Swapping residues in a nanobody against N-glycosidase YbiA

The target is N-glycosidase YbiA: MSLIKFYRNNDSYGYLSNFAPYGFSLGDVFWPTVEHYFQAAKFLDQTVKLSILQTQSPMEAAKTGRDRRNKLRDDWESIKDDVMRVAVFNKFSQNKEIGQLLLATNDAHLVEHTSNDSYWADGGDGSGKNMLGLILMETRELLKIQLIK

The starting nanobody, numbered sequentially rather than by an antibody scheme, is: EVQLVESGGGVVQPGGSLRLSCAASGFTVSYHAMYWYRQAAGIERELIASILADGTTVYVKSVKGRFTISRDNSENTMYLQMNSLRAEDTGLYYCAKRRPNSGGAGGSLRDDLYYWGQGTLVTVSS

Here is the predicted structure of the unmutated complex.
């Protein structure tokens, strides 16, 4: 067994971070990071989505996406995992270098390690859900079946 | 209460076609990733196809070009169109959806991380 803990986008596993600068296209729209897409997906209002898309950093996208003045879509909590699945799959499938790095983690357990988040990450003490880690491992399996068949 | 009900299995000759259905309740199929697995006798279930919320599809090599996954939102149903069937396609076919908030050990193959249907049997024989 191996275990990979990641958090910051500038370390050796930083490419796993939603803040990492590996963008992807969905339709005619290019999203600079997973974070931009994830935060924009919270809203049905196209003006809000565009403002998030146009932020210069994933930190600014996150701040805009947490702005309570913008009306969150009513079904957000029921769809947010699948929004993340779409973003993560497209990030790694459209960026071959990091797609290969993700595949090279083989069967390793992937954990977003931070005390700042107990849903997407492990909560720092391992008590969190680690949903981003789970979605990364799901994406790794999808990439494997596309390549090895 | 999420429920998945597969149908459409049967006995066909090699080269034949079947269309499997996965009728869903308790969620909207177009908003969630969904999966087709199959299980041949004596083998673990294997993932054969997936459709993500954005409509992106992924297939194992052995079925790519022969099988097509699709959805019909008005019927809240996912489909698997299976063409050019082969003897090695024989097995029990399941649809699956990931449980929400399902933290756990790595790998997406743990049964307790998914909602499953009951399965529908496909037999390809001469």
């Amino acid at each position: 067994m191996s275990l990979i803990k990641f958090y910051r986008n500038n370390d050796s596993y930083g490419y796993l971070s939603n803040f990492a600068p590996y963008g992807f296209s969905l339709g005619d729209v290019f999203w600079p990071t997973v974070e931009h897409y994830f935060q924009a997906a919270k809203f049905l209002d196209q003006t809000v989505k565009l403002s998030i898309l146009q932020t210069q950093s994933p930190m600014e996208a996150a701040k805009t996406g947490r702005d309570r003045r913008n009306k969150l879509r009513d079904d957000w909590e029921s769809i947010k995992d699948d929004v993340m699945r779409v973003a993560v799959f497209n990030k790694f499938s459209q960026n071959k270098e990091i797609g290969q790095l993700l595949l090279a983690t083989n069967d390793a357990h992937l954990v977003e390690h931070t005390s700042n988040d107990s849903y997407w990450a492990d909560g720092g003490d391992g008590s969190g859900k680690n949903m981003l880690g789970l979605i990364l491992m799901e994406t790794r399996e999808l990439l494997k079946i596309q390549l090895i068949k | 209460e999420v429920q998945l009900v597969e149908s459409g299995g049967g006995v066909v000759q090699p080269g034949g076609s079947l269309r499997l259905s996965c009728a869903a309740s308790g969620f909207t199929v177009s908003y969630h990733a969904m999966y087709w697995y199959r299980q041949a006798a004596g083998i673990e279930r294997e993932l054969i196809a997936s459709i993500l919320a954005d409509g992106t599809t992924v297939y194992v090599k052995s079925v790519k070009g022969r099988f097509t996954i699709s959805r019909d939102n008005s019927e809240n149903t996912m489909y698997l169109q299976m063409n050019s069937l082969r003897a090695e396609d024989t097995g029990l076919y399941y649809c699956a959806k990931r449980r929400p908030n399902s933290g756990g050990a790595g790998g997406s193959l743990r049964d307790d991380l998914y909602y499953w249907g009951q399965g529908t049997l496909v037999t390809v024989s001469s």

Every structure and outcome here is a computer prediction, with no laboratory measurement behind it.

1. The first mutant has two CDR2 swaps, S to L at position 50 and L to I at position 52. In the parent, meaning the best design so far, S50 grazes target L142 and L52 rests on target F89. The mutant is predicted to bind more weakly and is dropped. L50 now packs against target L142 and I52 against target V86 and F89, but binder L47 leaves target I145. The reshaped hydrophobic surface may fit less well, though neither swap can be blamed alone.

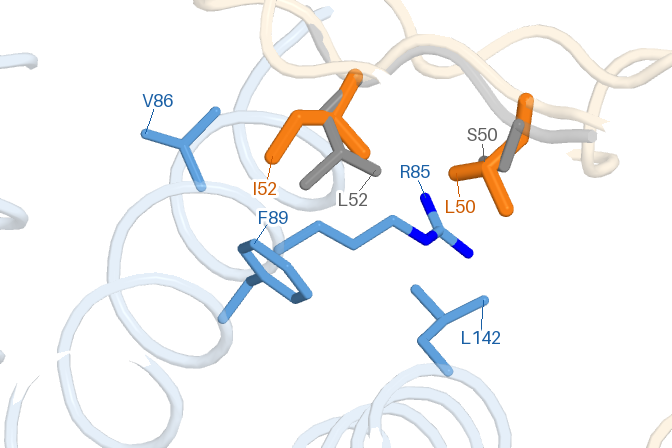
S to L at position 50 and L to I at position 52, with old side chains gray, new ones orange and target R85, V86, F89 and L142 blue. Only one of the repeated predictions is pictured each time, with dashes for its possible hydrogen bonds; the text counts only contacts that most of the models share.

2. Next come A to N at position 53 and R to V at position 98. A53 lightly touches target D82 and V86, while R98, in CDR3, forms a salt bridge with target E138 and lies against the like-charged target R85. The pair is computed to be strongly unfavorable. No reliable pose emerges, so the lost salt bridge and crowding at position 53 are only possible causes.

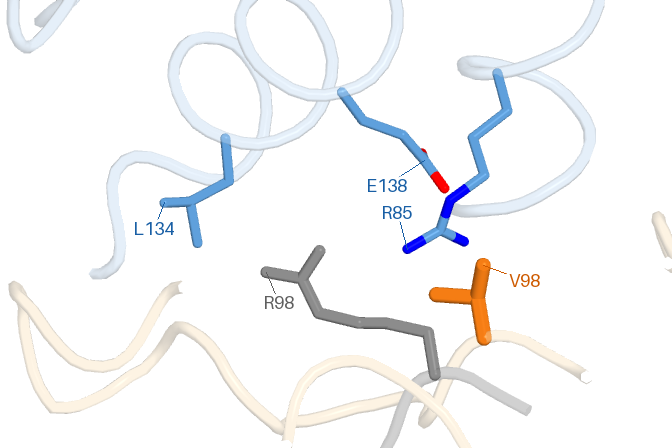
R to V at position 98, with target R85, L134 and E138.

3. This mutant swaps P to Y at position 100, where the proline just reaches target D81. Predicted binding is much weaker, and the nanobody cannot be placed with confidence. A bulky aromatic ring may be hard to fit at this point in CDR3.

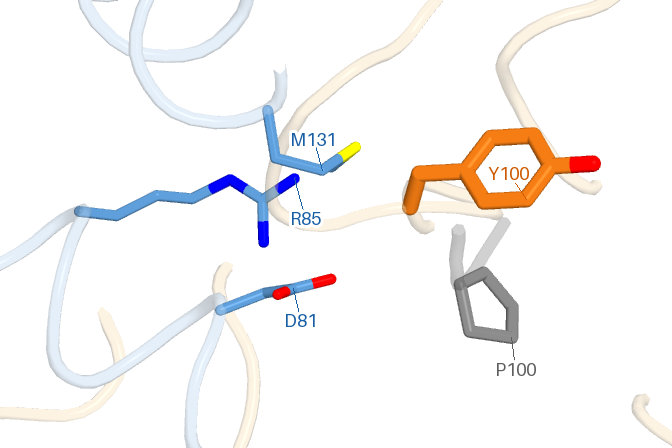
P to Y at position 100, laid onto the parent's pose beside target D81, R85 and M131.

4. Here P to K at position 100 accompanies N to Q at position 101. P100 skims target D81, and N101 hydrogen-bonds to target Y119 while leaning on target K129. Predicted binding is about the same, so the parent stays. K100 finds no steady partner, and Q101 lies against target K129 and M131. Binder L109 gains contact with target E138, while binder D54 loses its hydrogen bond to target N90. Proline itself seems dispensable at position 100.

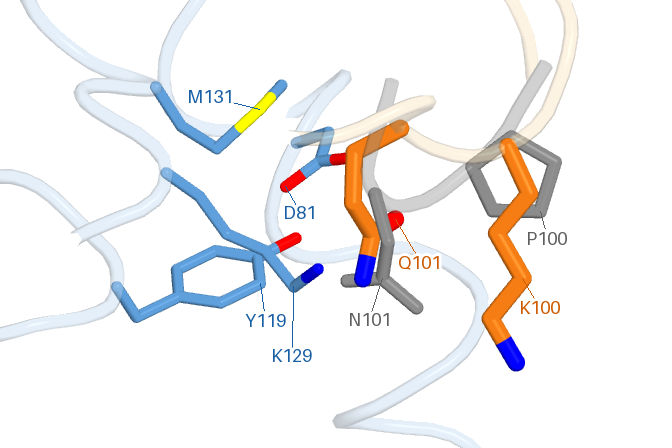
P to K at position 100 and N to Q at position 101, with target D81, Y119, K129 and M131.

5. The swap N to L at position 101 replaces the amide that contacts target Y119 and K129 with a hydrocarbon. It is computed to be roughly neutral and is not kept. L101 packs against target L134, and its backbone hydrogen-bonds to target K129, which may offset the lost bond to target Y119.

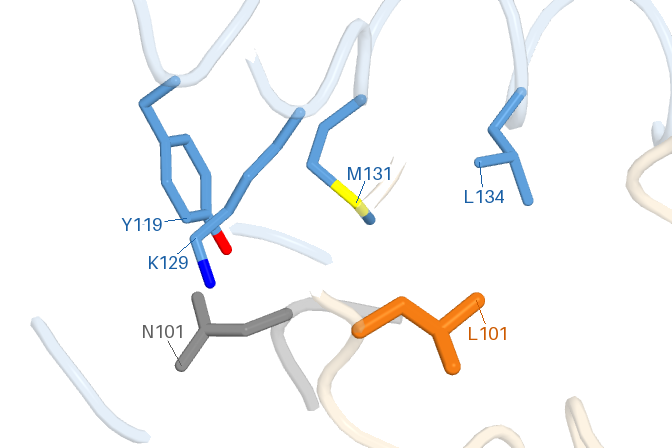
N to L at position 101, with target Y119, K129, M131 and L134.

6. With G to K at position 106, a long charged side chain arrives where glycine brushes target H109 and M137. Predicted binding hardly changes, and the parent stands. K106 only grazes target H109, although binder L109 picks up target E138. The lysine apparently finds little to hold.

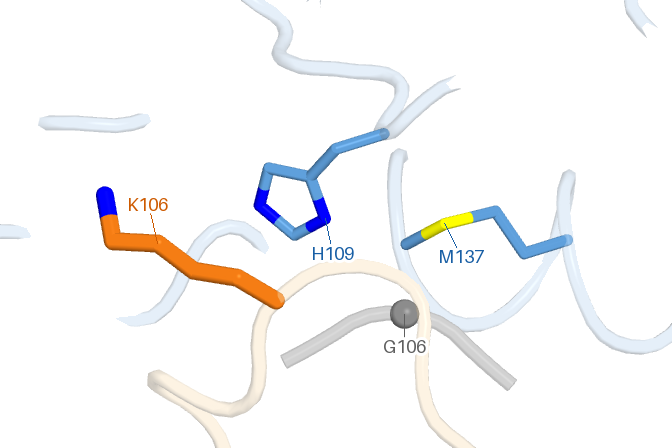
G to K at position 106, with target H109 and M137.

7. The next mutant combines S to A at position 102 with A to P at position 105. S102 lightly touches target M131 and L134, and A105 has no steady contact. It is predicted to bind more tightly and becomes the parent. A102 merely brushes target M131 and P105 has no regular partner, though binder H32 now rests on target I79. These contacts explain little. Proline restricts the backbone and might steady the loop, but the credit cannot be divided between the swaps.

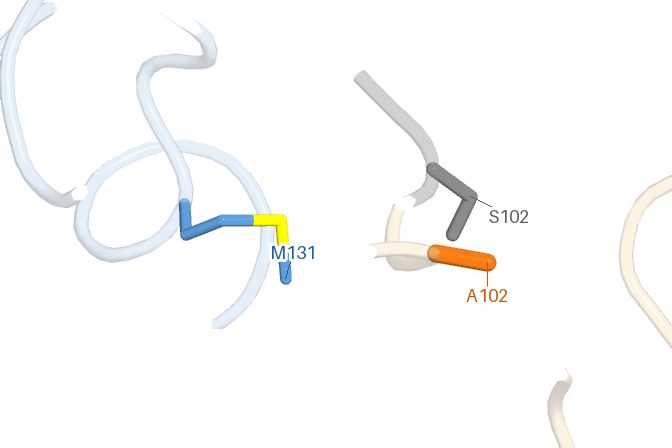
S to A at position 102, with target M131.

8. The swap G to S at position 104 alters a residue with no steady target contact. Its computed effect is negligible, so glycine stays. S104 packs against target L134, and binder S62 forms a backbone-to-backbone hydrogen bond with target K149. There seems to be room for a small side chain, but little benefit.

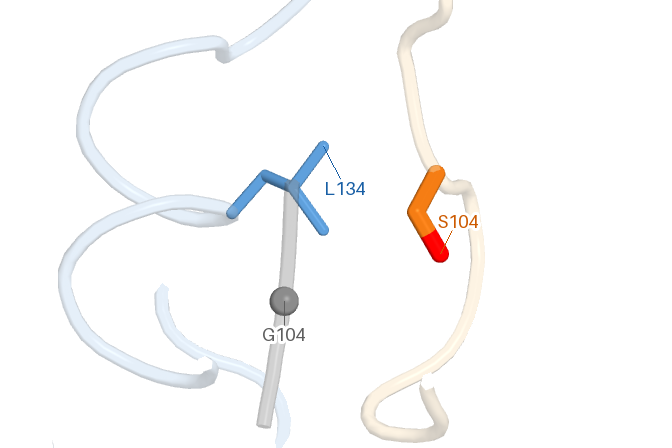
G to S at position 104 near target L134, with the parent laid onto the mutant's pose.

9. Two prolines enter together, R to P at position 98 and G to P at position 104. R98 pairs with target E138 and lies against target R85, whereas G104 has no consistent partner. The mutant is predicted to bind far more weakly and yields no trustworthy pose. Either proline could distort CDR3, since its ring limits backbone angles and removes a hydrogen-bond donor.

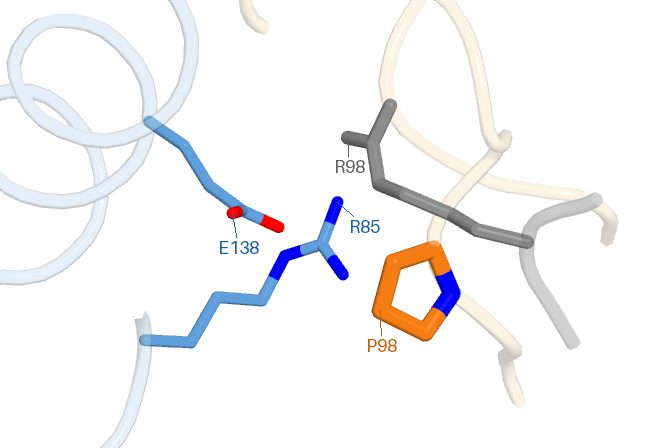
R to P at position 98, with target R85 and E138.

10. In CDR2, A to I at position 53 enlarges a residue that just meets target V86. The swap is computed to be unfavorable. I53 presses against target I79, D82, V83 and V86, and binder L52 also reaches target V86. However, binder H32 stops packing against target I79 and D82, and binder D54 loses its hydrogen bond to target N90. The branched side chain probably makes its contacts at its neighbors' expense.

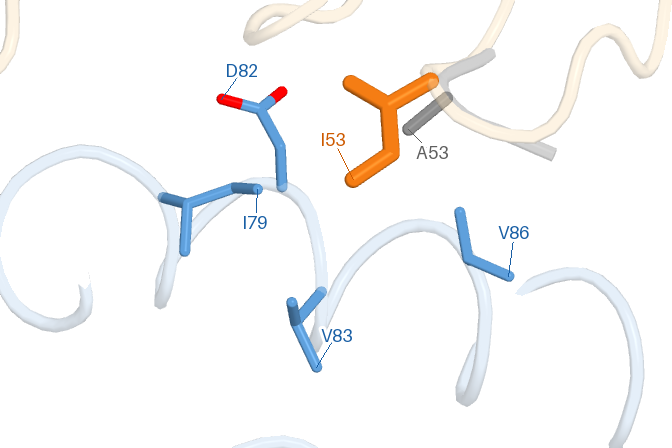
A to I at position 53, with target I79, D82, V83 and V86.

11. Now G to P at position 104 appears alone, at a glycine that holds no steady contact. Much weaker binding is predicted. P104 finds no regular partner either, but the pose shifts, and binder H32, K61 and N101 lose contacts with target I79, K149 and Y119, respectively. Since serine is tolerated here, proline's backbone restriction is the likely cause. This swap could by itself account for the outcome of mutant 9.

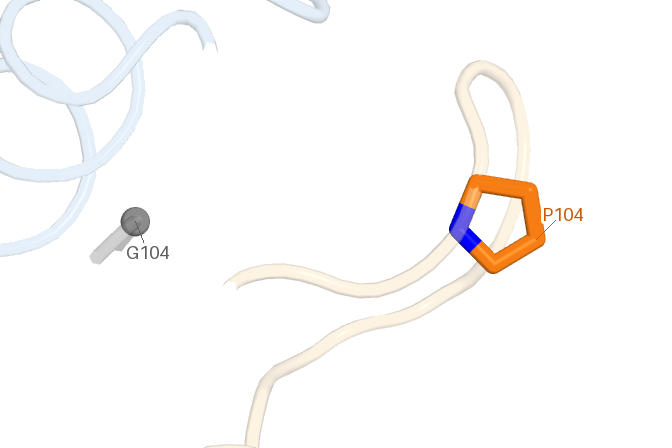
G to P at position 104, with the parent laid onto the mutant's pose and no target residue close enough to draw.

12. This mutant pairs A to I at position 33, in CDR1, with R to S at position 98. The backbone of A33 hydrogen-bonds to target D82, and R98 bridges to target E138 beside target R85. Predicted binding is level with that of the parent, which is retained. I33 keeps the backbone bond and packs against target R85, while S98 only skims target R85 and E138. The salt bridge is thus dispensable in this setting, perhaps because new packing and less charge repulsion compensate.

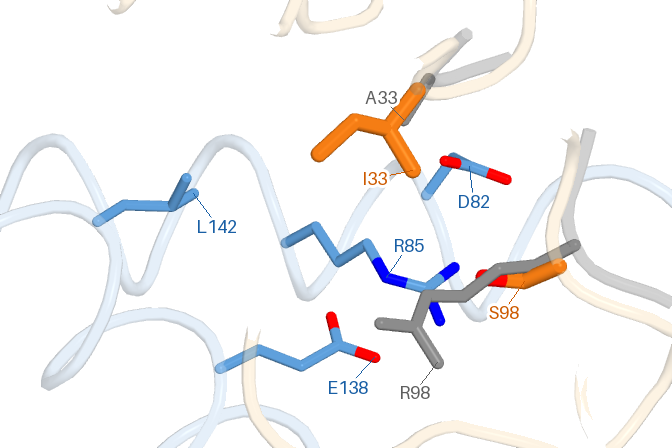
A to I at position 33 and R to S at position 98, with target D82, R85, E138 and L142.

13. The swap N to G at position 101 removes a side chain altogether. In the current parent, N101 packs against and hydrogen-bonds to target Y119, and its backbone bonds to target D81. The change is computed to be favorable and is carried forward. G101 makes backbone hydrogen bonds to target D81, Y119 and K129. Glutamine and leucine bring no gain in earlier mutants, so glycine's small size and flexibility may be what lets the main chain settle against these polar groups.

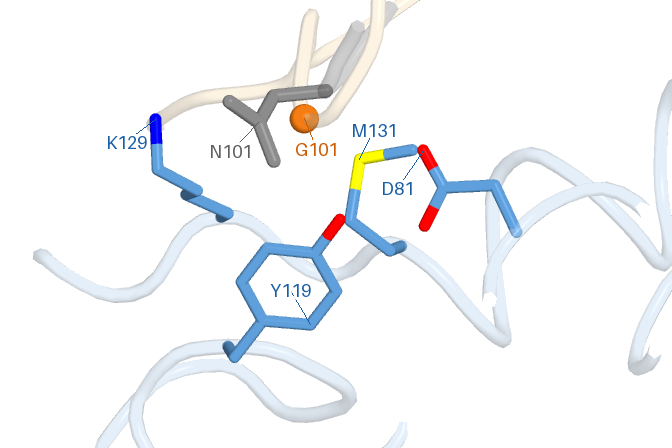
N to G at position 101, with target D81, Y119, K129 and M131.

14. Next, D to G at position 54 comes with G to P at position 104. D54 rests on target V86 and hydrogen-bonds to target N90, and G104 now shares a backbone hydrogen bond with target K129. The mutant is predicted to bind much more weakly. G54 and P104 only graze target V86 and L134, respectively, and binder G101 loses its bond to target Y119. Proline at 104 is already costly alone, so the contribution of position 54 is unclear.

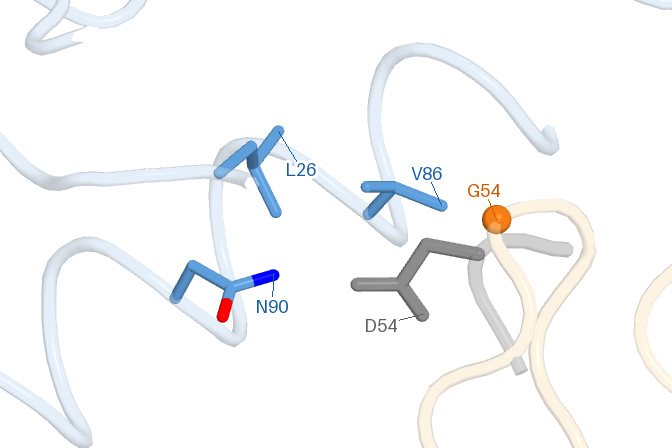
D to G at position 54, with target L26, V86 and N90.

15. The swaps here are L to V at position 52 and G to F at position 103. L52 lies on target F89, while G103 sits lightly against target K129, M131 and L134. Together they are computed to be very unfavorable, and no dependable pose results. A phenyl ring may not fit where the loop passes the target, and the shorter valine may also contribute.

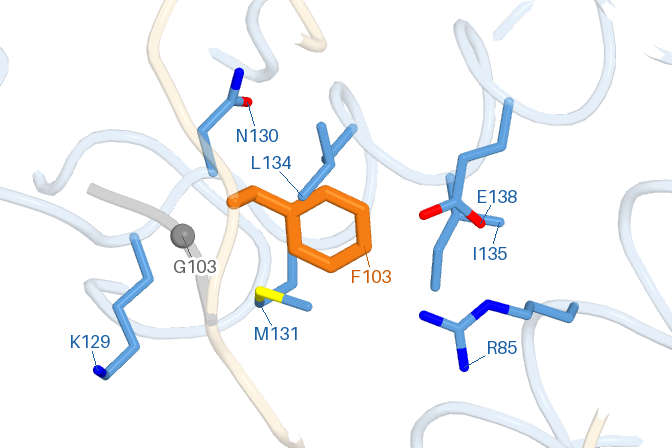
G to F at position 103, laid onto the parent's pose among target residues including R85, K129, M131, L134 and E138.

16. In CDR1, V to L at position 29 lengthens a residue with no steady target contact. Tighter binding is predicted, making this mutant the new parent. L29 has no regular target partner either, yet CDR3's contacts change. The backbones of binder A102 and G104 now hydrogen-bond to target R85 and E138, respectively. G104 gives up target K129, and binder R98 stops packing against target R85 and L134. An indirect effect through the nanobody's own packing is plausible, but the contacts do not show how.

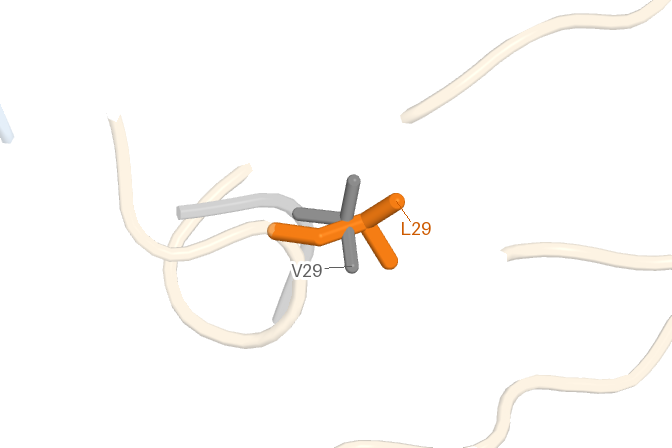
V to L at position 29, with no target residue close enough to draw.

17. The swap G to S at position 107 adds a small polar side chain to a residue with no consistent target partner. This mutant is predicted to bind more weakly. S107 brushes target H109 and L134, and the backbone bonds from binder A102 and G104 to target R85 and E138 disappear. Binder G101 and G104 bond to target K129 instead, and binder R98 returns to target R85. Serine seems to nudge the loop back toward its earlier arrangement.

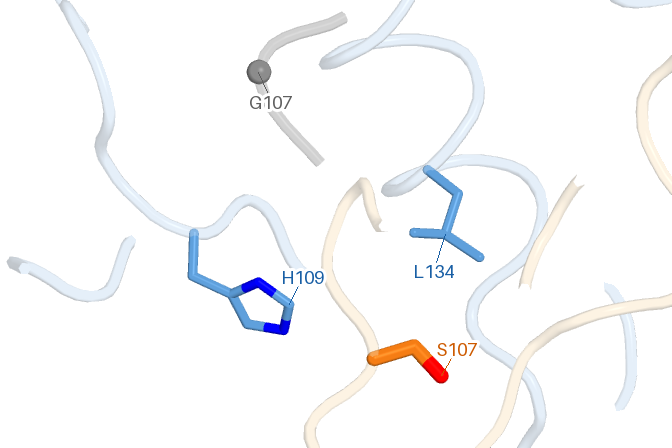
G to S at position 107 near target H109 and L134, with the parent laid onto the mutant's pose.

18. This mutant carries T to M at position 56 and G to E at position 103. T56 rests on target F89, and G103 skims target R85, M131, L134 and E138. The combination is computed to be highly unfavorable. M56 keeps target F89, and E103 forms a salt bridge with target K129. Binder R98 shifts its packing from target E138 to R85, and binder A102 and G104 lose their backbone bonds to that pair. As in mutant 15, a large side chain at 103 may displace the loop, though neither mutant isolates that position.

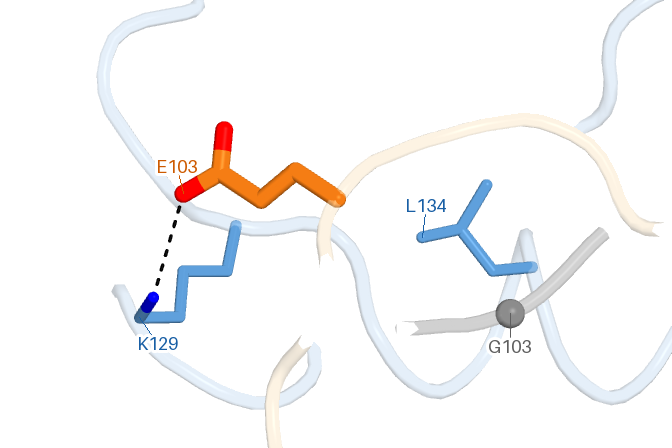
G to E at position 103 near target K129 and L134, with the parent laid onto the mutant's pose.

The best design is mutant 16, which carries V to L at position 29, N to G at position 101, S to A at position 102 and A to P at position 105. It is predicted to bind far more tightly than the starting nanobody, and its interface is modelled with confidence.

Its sequence is: EVQLVESGGGVVQPGGSLRLSCAASGFTLSYHAMYWYRQAAGIERELIASILADGTTVYVKSVKGRFTISRDNSENTMYLQMNSLRAEDTGLYYCAKRRPGAGGPGGSLRDDLYYWGQGTLVTVSS

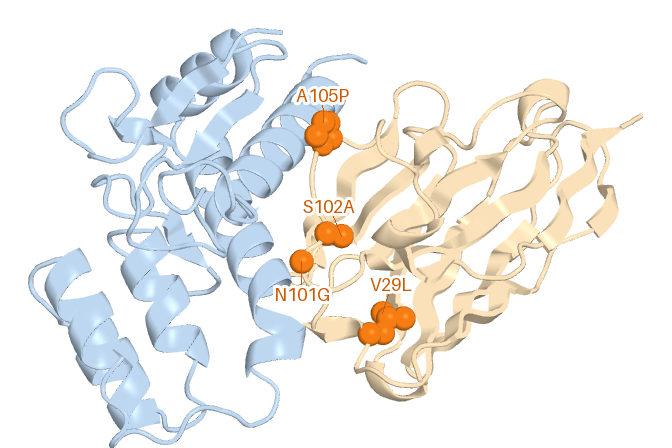
The whole final complex, with the target pale blue, the binder pale orange and the side chains that differ from the start as orange spheres.

Against this target, the predictions favor modest side chains fitted to a largely helical surface. Binder Y31 and H32 lay rings on target I79, while H32 and the backbone of A33 hydrogen-bond to target D82. Binder L52 and T56 cover target F89, and binder D54 offers a polar partner to target N90. The binder's hydrophobic V58 and V60 cover the patch around target L142 and I145, and its long K61 reaches target I148 and K149. Binder R98 pairs with target E138, although serine does about as well when position 33 is isoleucine.

Further along CDR3, the predictions favor small residues that let the backbone make the bonds. Binder G101, A102, G104 and G106 hydrogen-bond to target D81, R85, E138 and E141, respectively, while binder P105 rests on target M137. Leucine is preferred to valine at binder position 29 despite having no steady contact. The predictions argue against bulk at binder position 53, tyrosine at 100, proline at 104, serine at 107 and, less certainly, large side chains at 103.